The target is an acyl-CoA thioesterase from Paenibacillus.

Target sequence: MMSESNEKVQLPAKPSKDSRTLMTQLIFPLDTNHHDTMFGGKLMEYMDKVAAISAMRHARMRVVTASTDSLDFLAPIHVGEVIEVEAFVTWTRRSSMEIYVSVNSENLYTGSRKTTVTAFFTFVALDENGKPAEISKVFPESELERQLHASAPARHELRKARKSDRTSKA

Starting nanobody, numbered sequentially along the chain: QLQLVESGGGLVQAGGSLRLSCTASGSRDNLGWFRQGPGKEREFVAVIFMNAYKFYYVDSVKGRFTISRDNAKNTLYLQMNSLKSEDTAVYYCAAHSKDPYVGTYWGKGTRVTVSS

Predicted structure:
């Protein structure tokens, strides 16, 4: 019989779908430049917020953004279109989460839809003292979730930087 | 679509040098090298960021390997000096992908054999 007093209880793993978060937003002139296309900074704000909610749903504690991809627009977003921002946790380390974020736009008159941006965000869960805290592992279920989970370690290595690897040469 | 093509692998004596190249047409993101030794899992070797001044190496190759990129030529390099038998592997060029259906872009690999 296992002794409770001598063994750390492992956090149960959670499916990616538990963190899935969706936001729908109509794009107004204030969200756009004078060419009637959406400001990249405004889109990043929406993406960061949806990703943060997704991370908090997984971790059930405070989170902070650790990193994000630069945005590459696959298509412009115009005044009067709707965006749908979707996020879910793809992979975890001890205290960090990778979040996949996708943005689709829709022309409300024609019904035409396009994927406009995809990106990966990294969030870190924090305890009451603001220190990194252990979180549940995530497990994938859908084929997309499995692919994202399996490829995440390489993505992590390709995006992280460490002080010891910087060169003093310009 | 991004394509990665490695070259420069071969047979080399321990203590020797090789320079690997990877043509990374269309990449606008971080590039890296991974390797897979006989009977081993693929492991990270080095990454260089888009701005070419930010990079990271796995500890086992620090001081011996140098990653670089020439964005005008869309080419990634790995200069490998002071090679050891444990460096024997297939070396893969890799690029970050934001496309969920691609995962990571991988080259076909180039074989490096370091003889004792």
């Amino acid at each position: 019989m296992m002794s409770e007093s001598n063994e750390k209880v492992q956090l149960p793993a959670k499916p990616s779908k538990d963190s899935r978060t969706l936001m729908t937003q109509l794009i107004f002139p204030l969200d756009t430049n004078h060419h009637d296309t959406m400001f990249g900074g405004k889109l990043m704000e929406y993406m960061d917020k949806v990703a943060a909610i997704s991370a908090m749903r997984h971790a059930r504690m405070r989170v902070v953004t650790a990193s994000t991809d630069s945005l590459d627009f696959l298509a412009p977003i115009h005044v009067g279109e709707v965006i749908e921002v979707e996020a879910f946790v793809t992979w975890t380390r001890r205290s960090s989460m990778e979040i996949y974020v996708s943005v689709n736009s829709e022309n409300l008159y024609t019904g035409s839809r396009k994927t406009t941006v995809t990106a990966f965000f990294t969030f870190v869960a924090l305890d009451e003292n603001g220190k990194p805290a252990e979180i549940s592992k995530v497990f994938p279920e859908s084929e997309l979730e499995r692919q994202l989970h399996a490829s995440a370690p390489a993505r992590h290595e390709l995006r992280k930087a460490r002080k010891s690897d910087r060169t003093s040469k310009a | 679509q991004l394509q990665l093509v490695e070259s420069g692998g071969g047979l080399v004596q321990a203590g020797g040098s090789l320079r690997l190249s990877c043509t990374a047409s269309g990449s606008r993101d971080n590039l890296g090298w991974f390797r897979q030794g006989p009977g081993k899992e693929r492991e990270f070797v080095a990454v260089i960021f888009m701005n070419a001044y930010k990079f990271y190496y796995v500890d086992s190759v620090k001081g011996r390997f140098t990653i670089s990129r020439d964005n005008a030529k869309n080419t990634l390099y790995l200069q490998m000096n002071s090679l050891k038998s444990e460096d024997t592997a297939v070396y893969y060029c890799a690029a970050h992908s934001k496309d969920p259906y691609v995962g990571t872009y991988w080259g076909k690999g180039t074989r490096v054999t370091v003889s004792s």

Every structure and every effect on binding here is a computational prediction, not a measurement.

The first candidate, H96E, gives a loss in predicted affinity. Binder H96, early in CDR3, hydrogen-bonds to target D69 and rests against target D69, R155 and L158. With glutamate there, no reliable binding pose emerges. A likely reason is that the edit turns a hydrogen-bonded pair into two neighbouring negative charges. The starting design remains the incumbent.

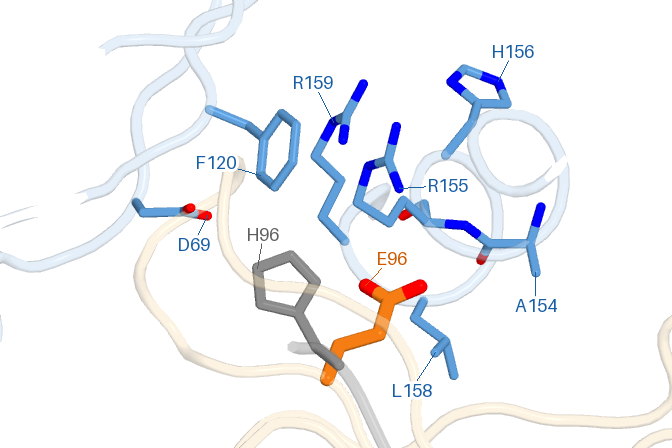
H96E is laid onto the earlier pose, with the old side chain gray, the new one orange, and target residues including D69, R155 and L158 blue. Throughout, dashed lines are the polar contacts of just the one model drawn; a bond that most other predictions lack is treated as absent in the text.

The N30W candidate is expected to leave the binder far less able to bind the target. Binder N30, in CDR1, hydrogen-bonds to the backbone of target L158, and the tryptophan variant cannot be placed with confidence. The large indole probably fits poorly where a small polar group approaches the target helix. The edit is dropped.

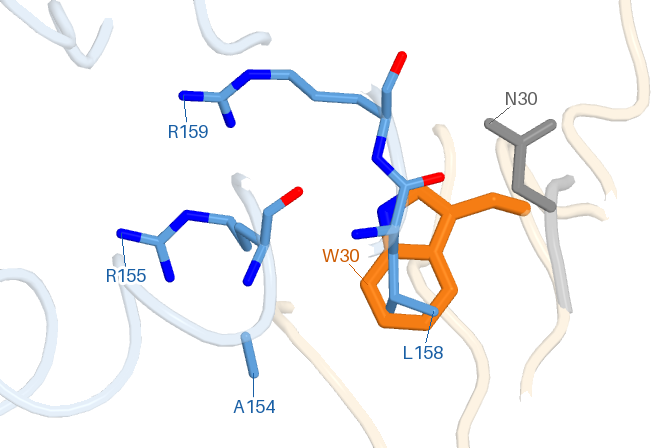
N30W is overlaid on the earlier pose beside target A154, R155, L158 and R159.

With Y56N introduced, the computed verdict for binding is improvement. Binder Y56, just after CDR2, lies against target K160 and R162 and hydrogen-bonds to the latter, whereas asparagine only grazes target K160, A161 and R162. These lighter contacts do not explain the gain, though removing the ring may let the helix settle differently. Y56N is carried forward.

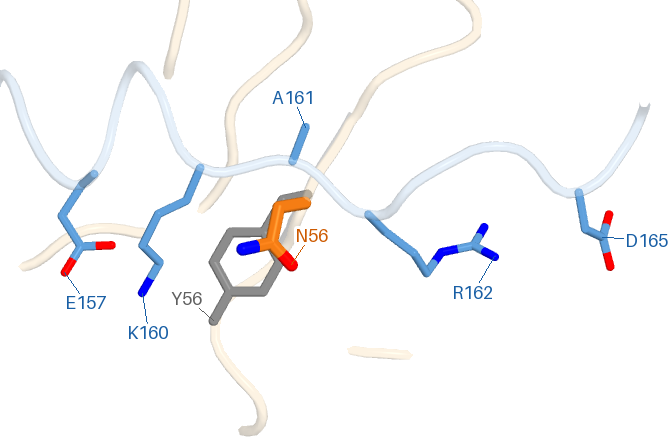
Y56N is shown with target K160, A161 and R162.

Calculations indicate that N30D and F49H together favor complex formation. Binder position 30 trades its hydrogen bond to the target L158 backbone for a salt bridge with target R162. In CDR2, binder F49 touches target R159, K160 and A161, while its replacement meets A161 and R162. Elsewhere, binder V47 gains contact with target K160 and A161, and binder N56 settles against target K160. An acid plausibly suits this basic stretch, but neither edit can be credited alone. Both join the incumbent.

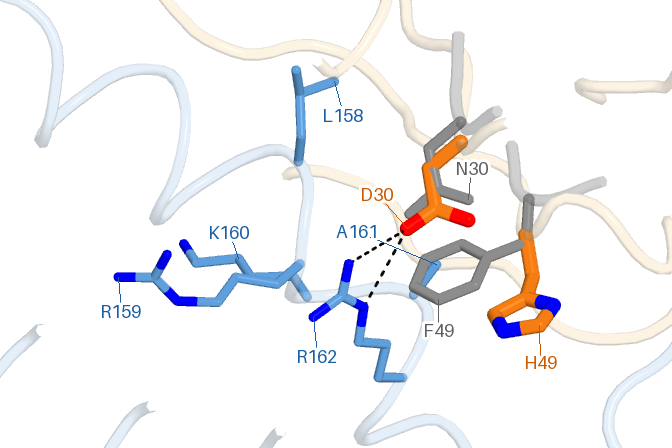
N30D and F49H are shown along target L158 to R162.

Following T104L, predicted affinity decreases relative to the incumbent. Binder T104, late in CDR3, touches target A154, and leucine extends that contact to R155 and L158. The added contacts do not account for the loss, and they show that touching more of the target need not help. Threonine stays.

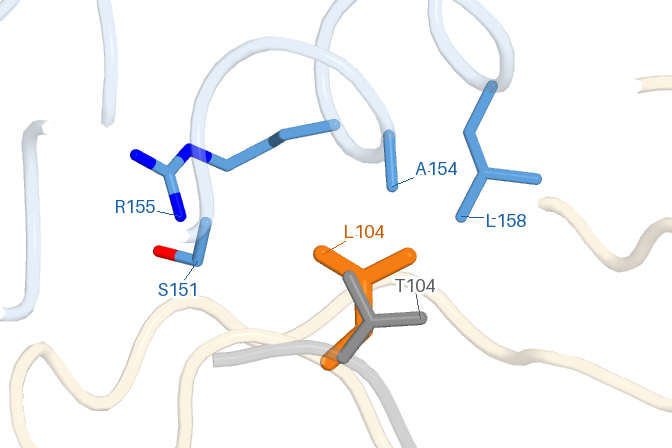
T104L is shown with target S151, A154, R155 and L158.

The modelled consequence of V47K with P100Y is greatly weakened binding. Binder V47, at the start of CDR2, sits against target L158, K160 and A161, while binder P100 in CDR3 nestles among target Y100, L144 and L148. The candidate has no dependable pose. Lysine may be repelled by target K160, or tyrosine may crowd the proline's site, but the effects cannot be separated. Neither edit is kept.

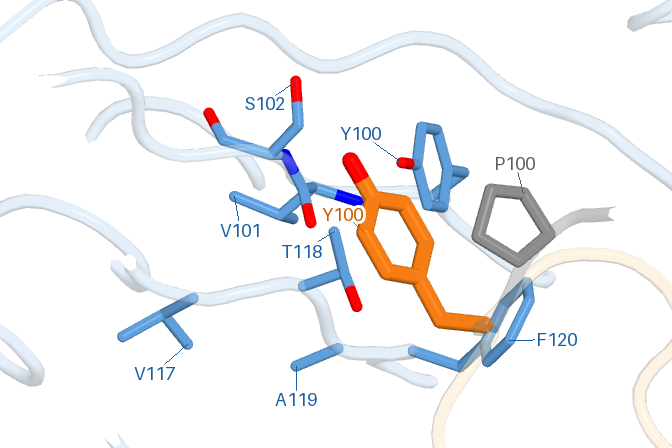
Binder edit P100Y is laid onto the earlier pose near target Y100, T118 and F120.

Pairing V47D with Y53R gives a large loss in predicted affinity. Binder V47 offers a nonpolar surface to the target helix around L158, whereas binder Y53 in CDR2 only brushes target S168. No trustworthy complex emerges for the pair. Both candidates that put a charge at position 47 fare badly, which suggests a cost for burying it, although each carries a second edit. The incumbent stands.

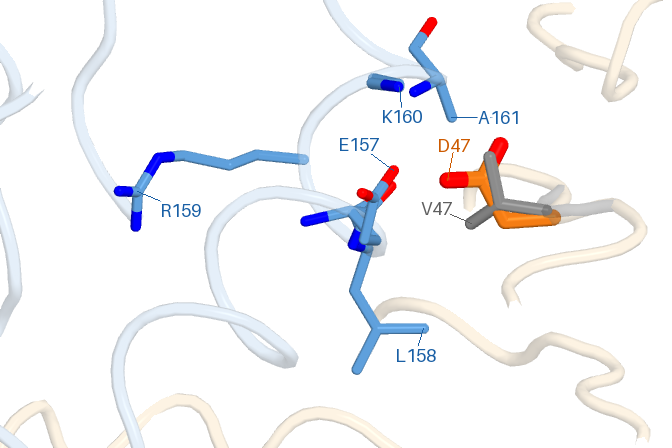
V47D is overlaid on the earlier pose along target E157 to A161.

The P100F candidate is predicted to be much less able to bind. This time the contact of binder P100 with target Y100, L144 and L148 is tested alone, and the pose becomes uncertain. Phenylalanine is hydrophobic like that patch, so the trouble is more likely its bulk or the loss of proline's constraint on the loop. Proline is retained.

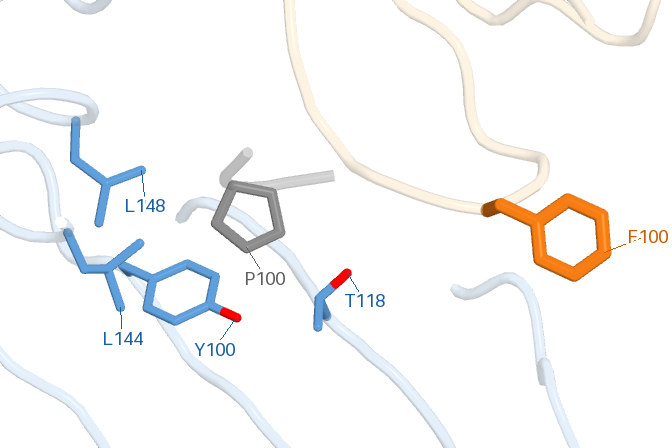
P100F is placed on the earlier pose among target Y100, T118, L144 and L148.

If F55Y and D99K are introduced, the computed verdict is severe impairment. Binder F55, at the end of CDR2, hydrogen-bonds through its backbone to target S164 and leans on target S168. Binder D99 in CDR3 hardly reaches target T118. The variant has no convincing pose, and these modest contacts do not say why. Reversing a charge beside binder K98 could disturb the loop, but the added hydroxyl cannot be ruled out. Both edits are discarded.

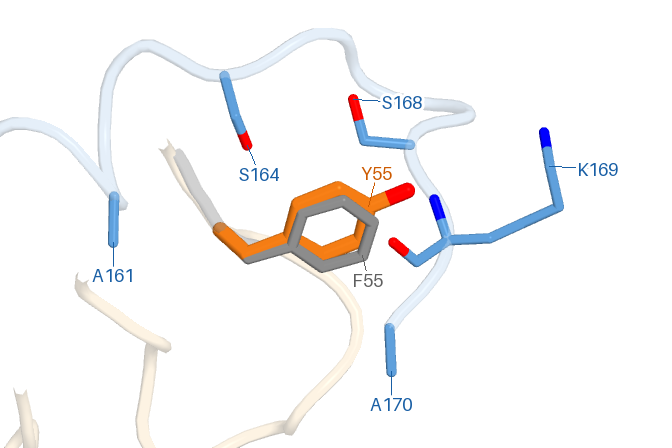
F55Y is laid onto the earlier pose near target S164, S168 and K169.

Calculations indicate that K98I strongly disfavors complex formation. Binder K98 in CDR3 forms a salt bridge with target D72, hydrogen-bonds to both the side chain and backbone of target S70, and lies along target D69. Its own backbone hydrogen-bonds to target T118. Isoleucine has neither the reach nor the charged amine to serve this acidic loop, which probably explains why no reliable pose remains. The incumbent keeps lysine.

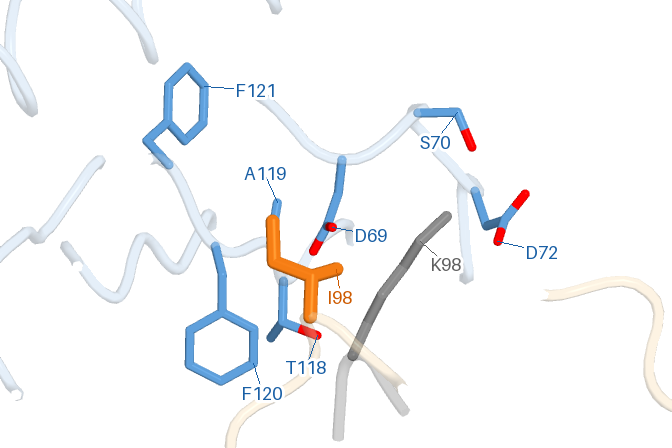
K98I is overlaid on the earlier pose with target D69, S70, D72 and T118.

Following Y53G and K98Y, expected affinity falls far below the incumbent's. Binder Y53 has only a glancing contact with target S168 to lose, while binder K98 has its network with target D69, S70 and D72. The new contacts are too uncertain to read. The result fits a need for lysine at 98, though glycine may also loosen CDR2. Neither edit is carried forward.

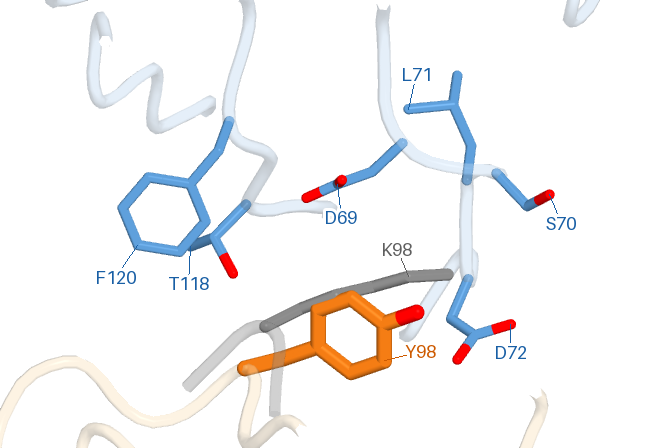
K98Y is shown with target D69, S70, D72 and F120.

The predicted consequence of P100M is much weaker binding. Methionine is a more flexible partner than an aromatic ring for target Y100, L144 and L148, yet it too leaves the binder without a well-defined pose. Taken with the tyrosine and phenylalanine candidates, this suggests that binder P100 matters for its compact shape or rigid backbone, beyond being nonpolar. The incumbent is unchanged.

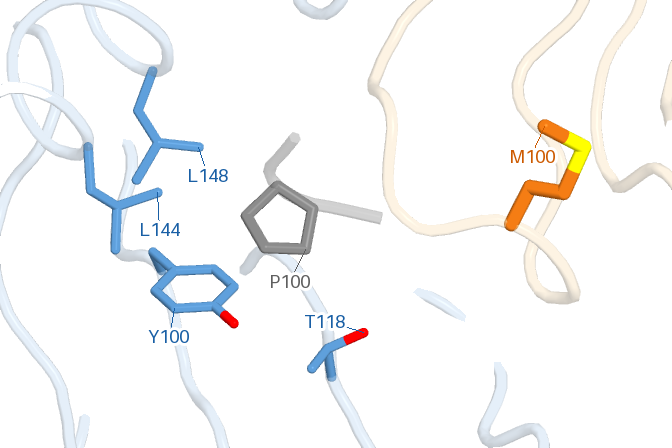
P100M is placed on the earlier pose among target Y100, T118, L144 and L148.

Candidate H49T brings a large drop in predicted affinity. Binder H49 rests against target A161 and R162, and with threonine the complex cannot be modelled confidently. A short, branched side chain may fail to cover a surface that the rings of histidine and phenylalanine both reach. Histidine stays.

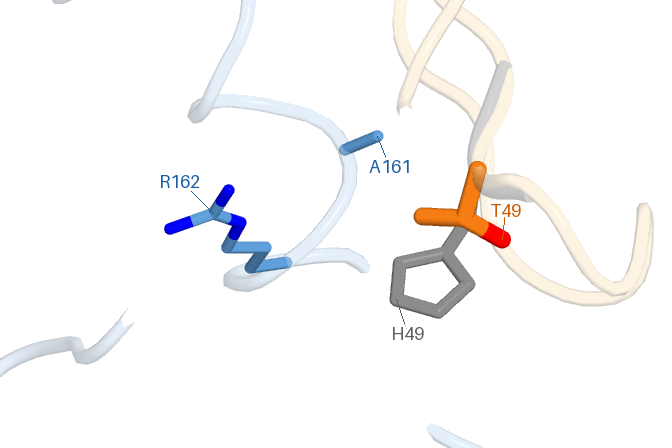
H49T is laid onto the earlier pose beside target A161 and R162.

The F55T candidate is expected to leave the binder better able to bind. Binder F55 has a backbone hydrogen bond to target S164 and touches target S168, while threonine makes no lasting contact with the target. The contacts therefore do not explain the gain. One possibility is that threonine suits the binder's local strand, and that holding the target's C-terminal tail contributes little. F55T enters the incumbent.

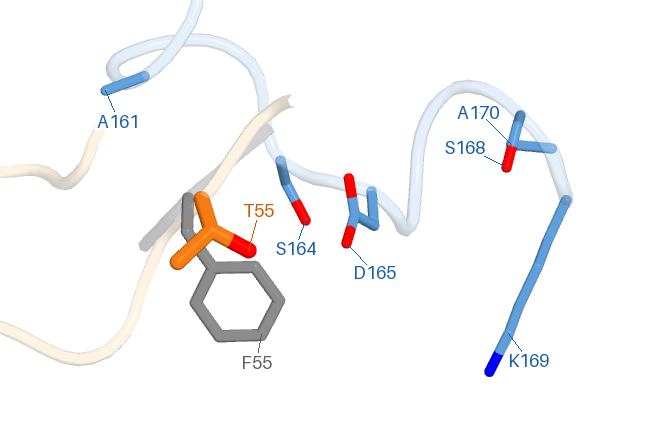
F55T is shown with target S164, D165 and S168.

With G32S and N56M introduced, the modelled verdict for binding is heavy impairment. Binder G32, just after CDR1, skims target L158, and binder N56 lies against target K160 and hydrogen-bonds to its backbone. No credible pose is found for the variant. Methionine's side chain cannot donate such a bond, and serine may crowd a spot where glycine leaves room, so either edit could be responsible. Both are dropped.

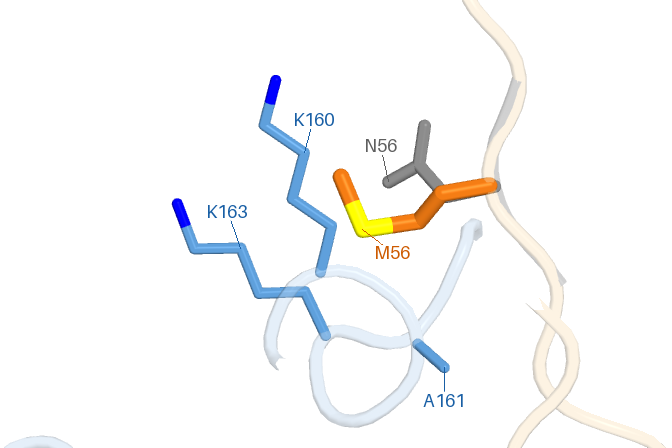
N56M is overlaid on the earlier pose with target K160, A161 and K163.

The best design overall carries N30D, F49H, F55T and Y56N. It is predicted to bind far better than the starting nanobody, and its interface is modelled with confidence.

Final sequence: QLQLVESGGGLVQAGGSLRLSCTASGSRDDLGWFRQGPGKEREFVAVIHMNAYKTNYVDSVKGRFTISRDNAKNTLYLQMNSLKSEDTAVYYCAAHSKDPYVGTYWGKGTRVTVSS

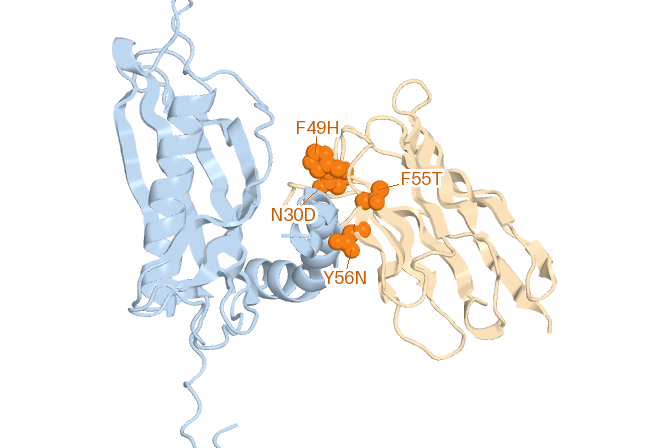
The whole final complex shows the target in pale blue and the binder in pale orange, with side chains that differ from the start as orange spheres.

The predictions favor a binder whose CDR3 meets the target's acidic loop with hydrogen-bond donors and positive charge: binder H96 against target D69, and binder K98 against target S70 and D72. Next to these they favor a compact proline at binder position 100, set into target Y100, L144 and L148.

Along the target helix from A154 to R162, the preferred binder has an acid at 30 for target R162, a small nonpolar residue at 47, a ring such as histidine at 49, and a short amide at 56 for the target K160 backbone. The evidence for D30 and V47 comes from paired edits. Binder F34, F44 and W106 add aromatic surface against this helix, and binder Y101 touches target L144, though none of these is tested by an edit. At binder position 55, threonine is favored over phenylalanine despite having no steady contact.

The predictions argue against an acid at binder position 96, losing the lysine at 98, larger residues at 100, tryptophan at 30, threonine at 49, leucine at 104 and, more tentatively, a charge at 47. Overall they favor matched charges and close fit over added hydrophobic bulk.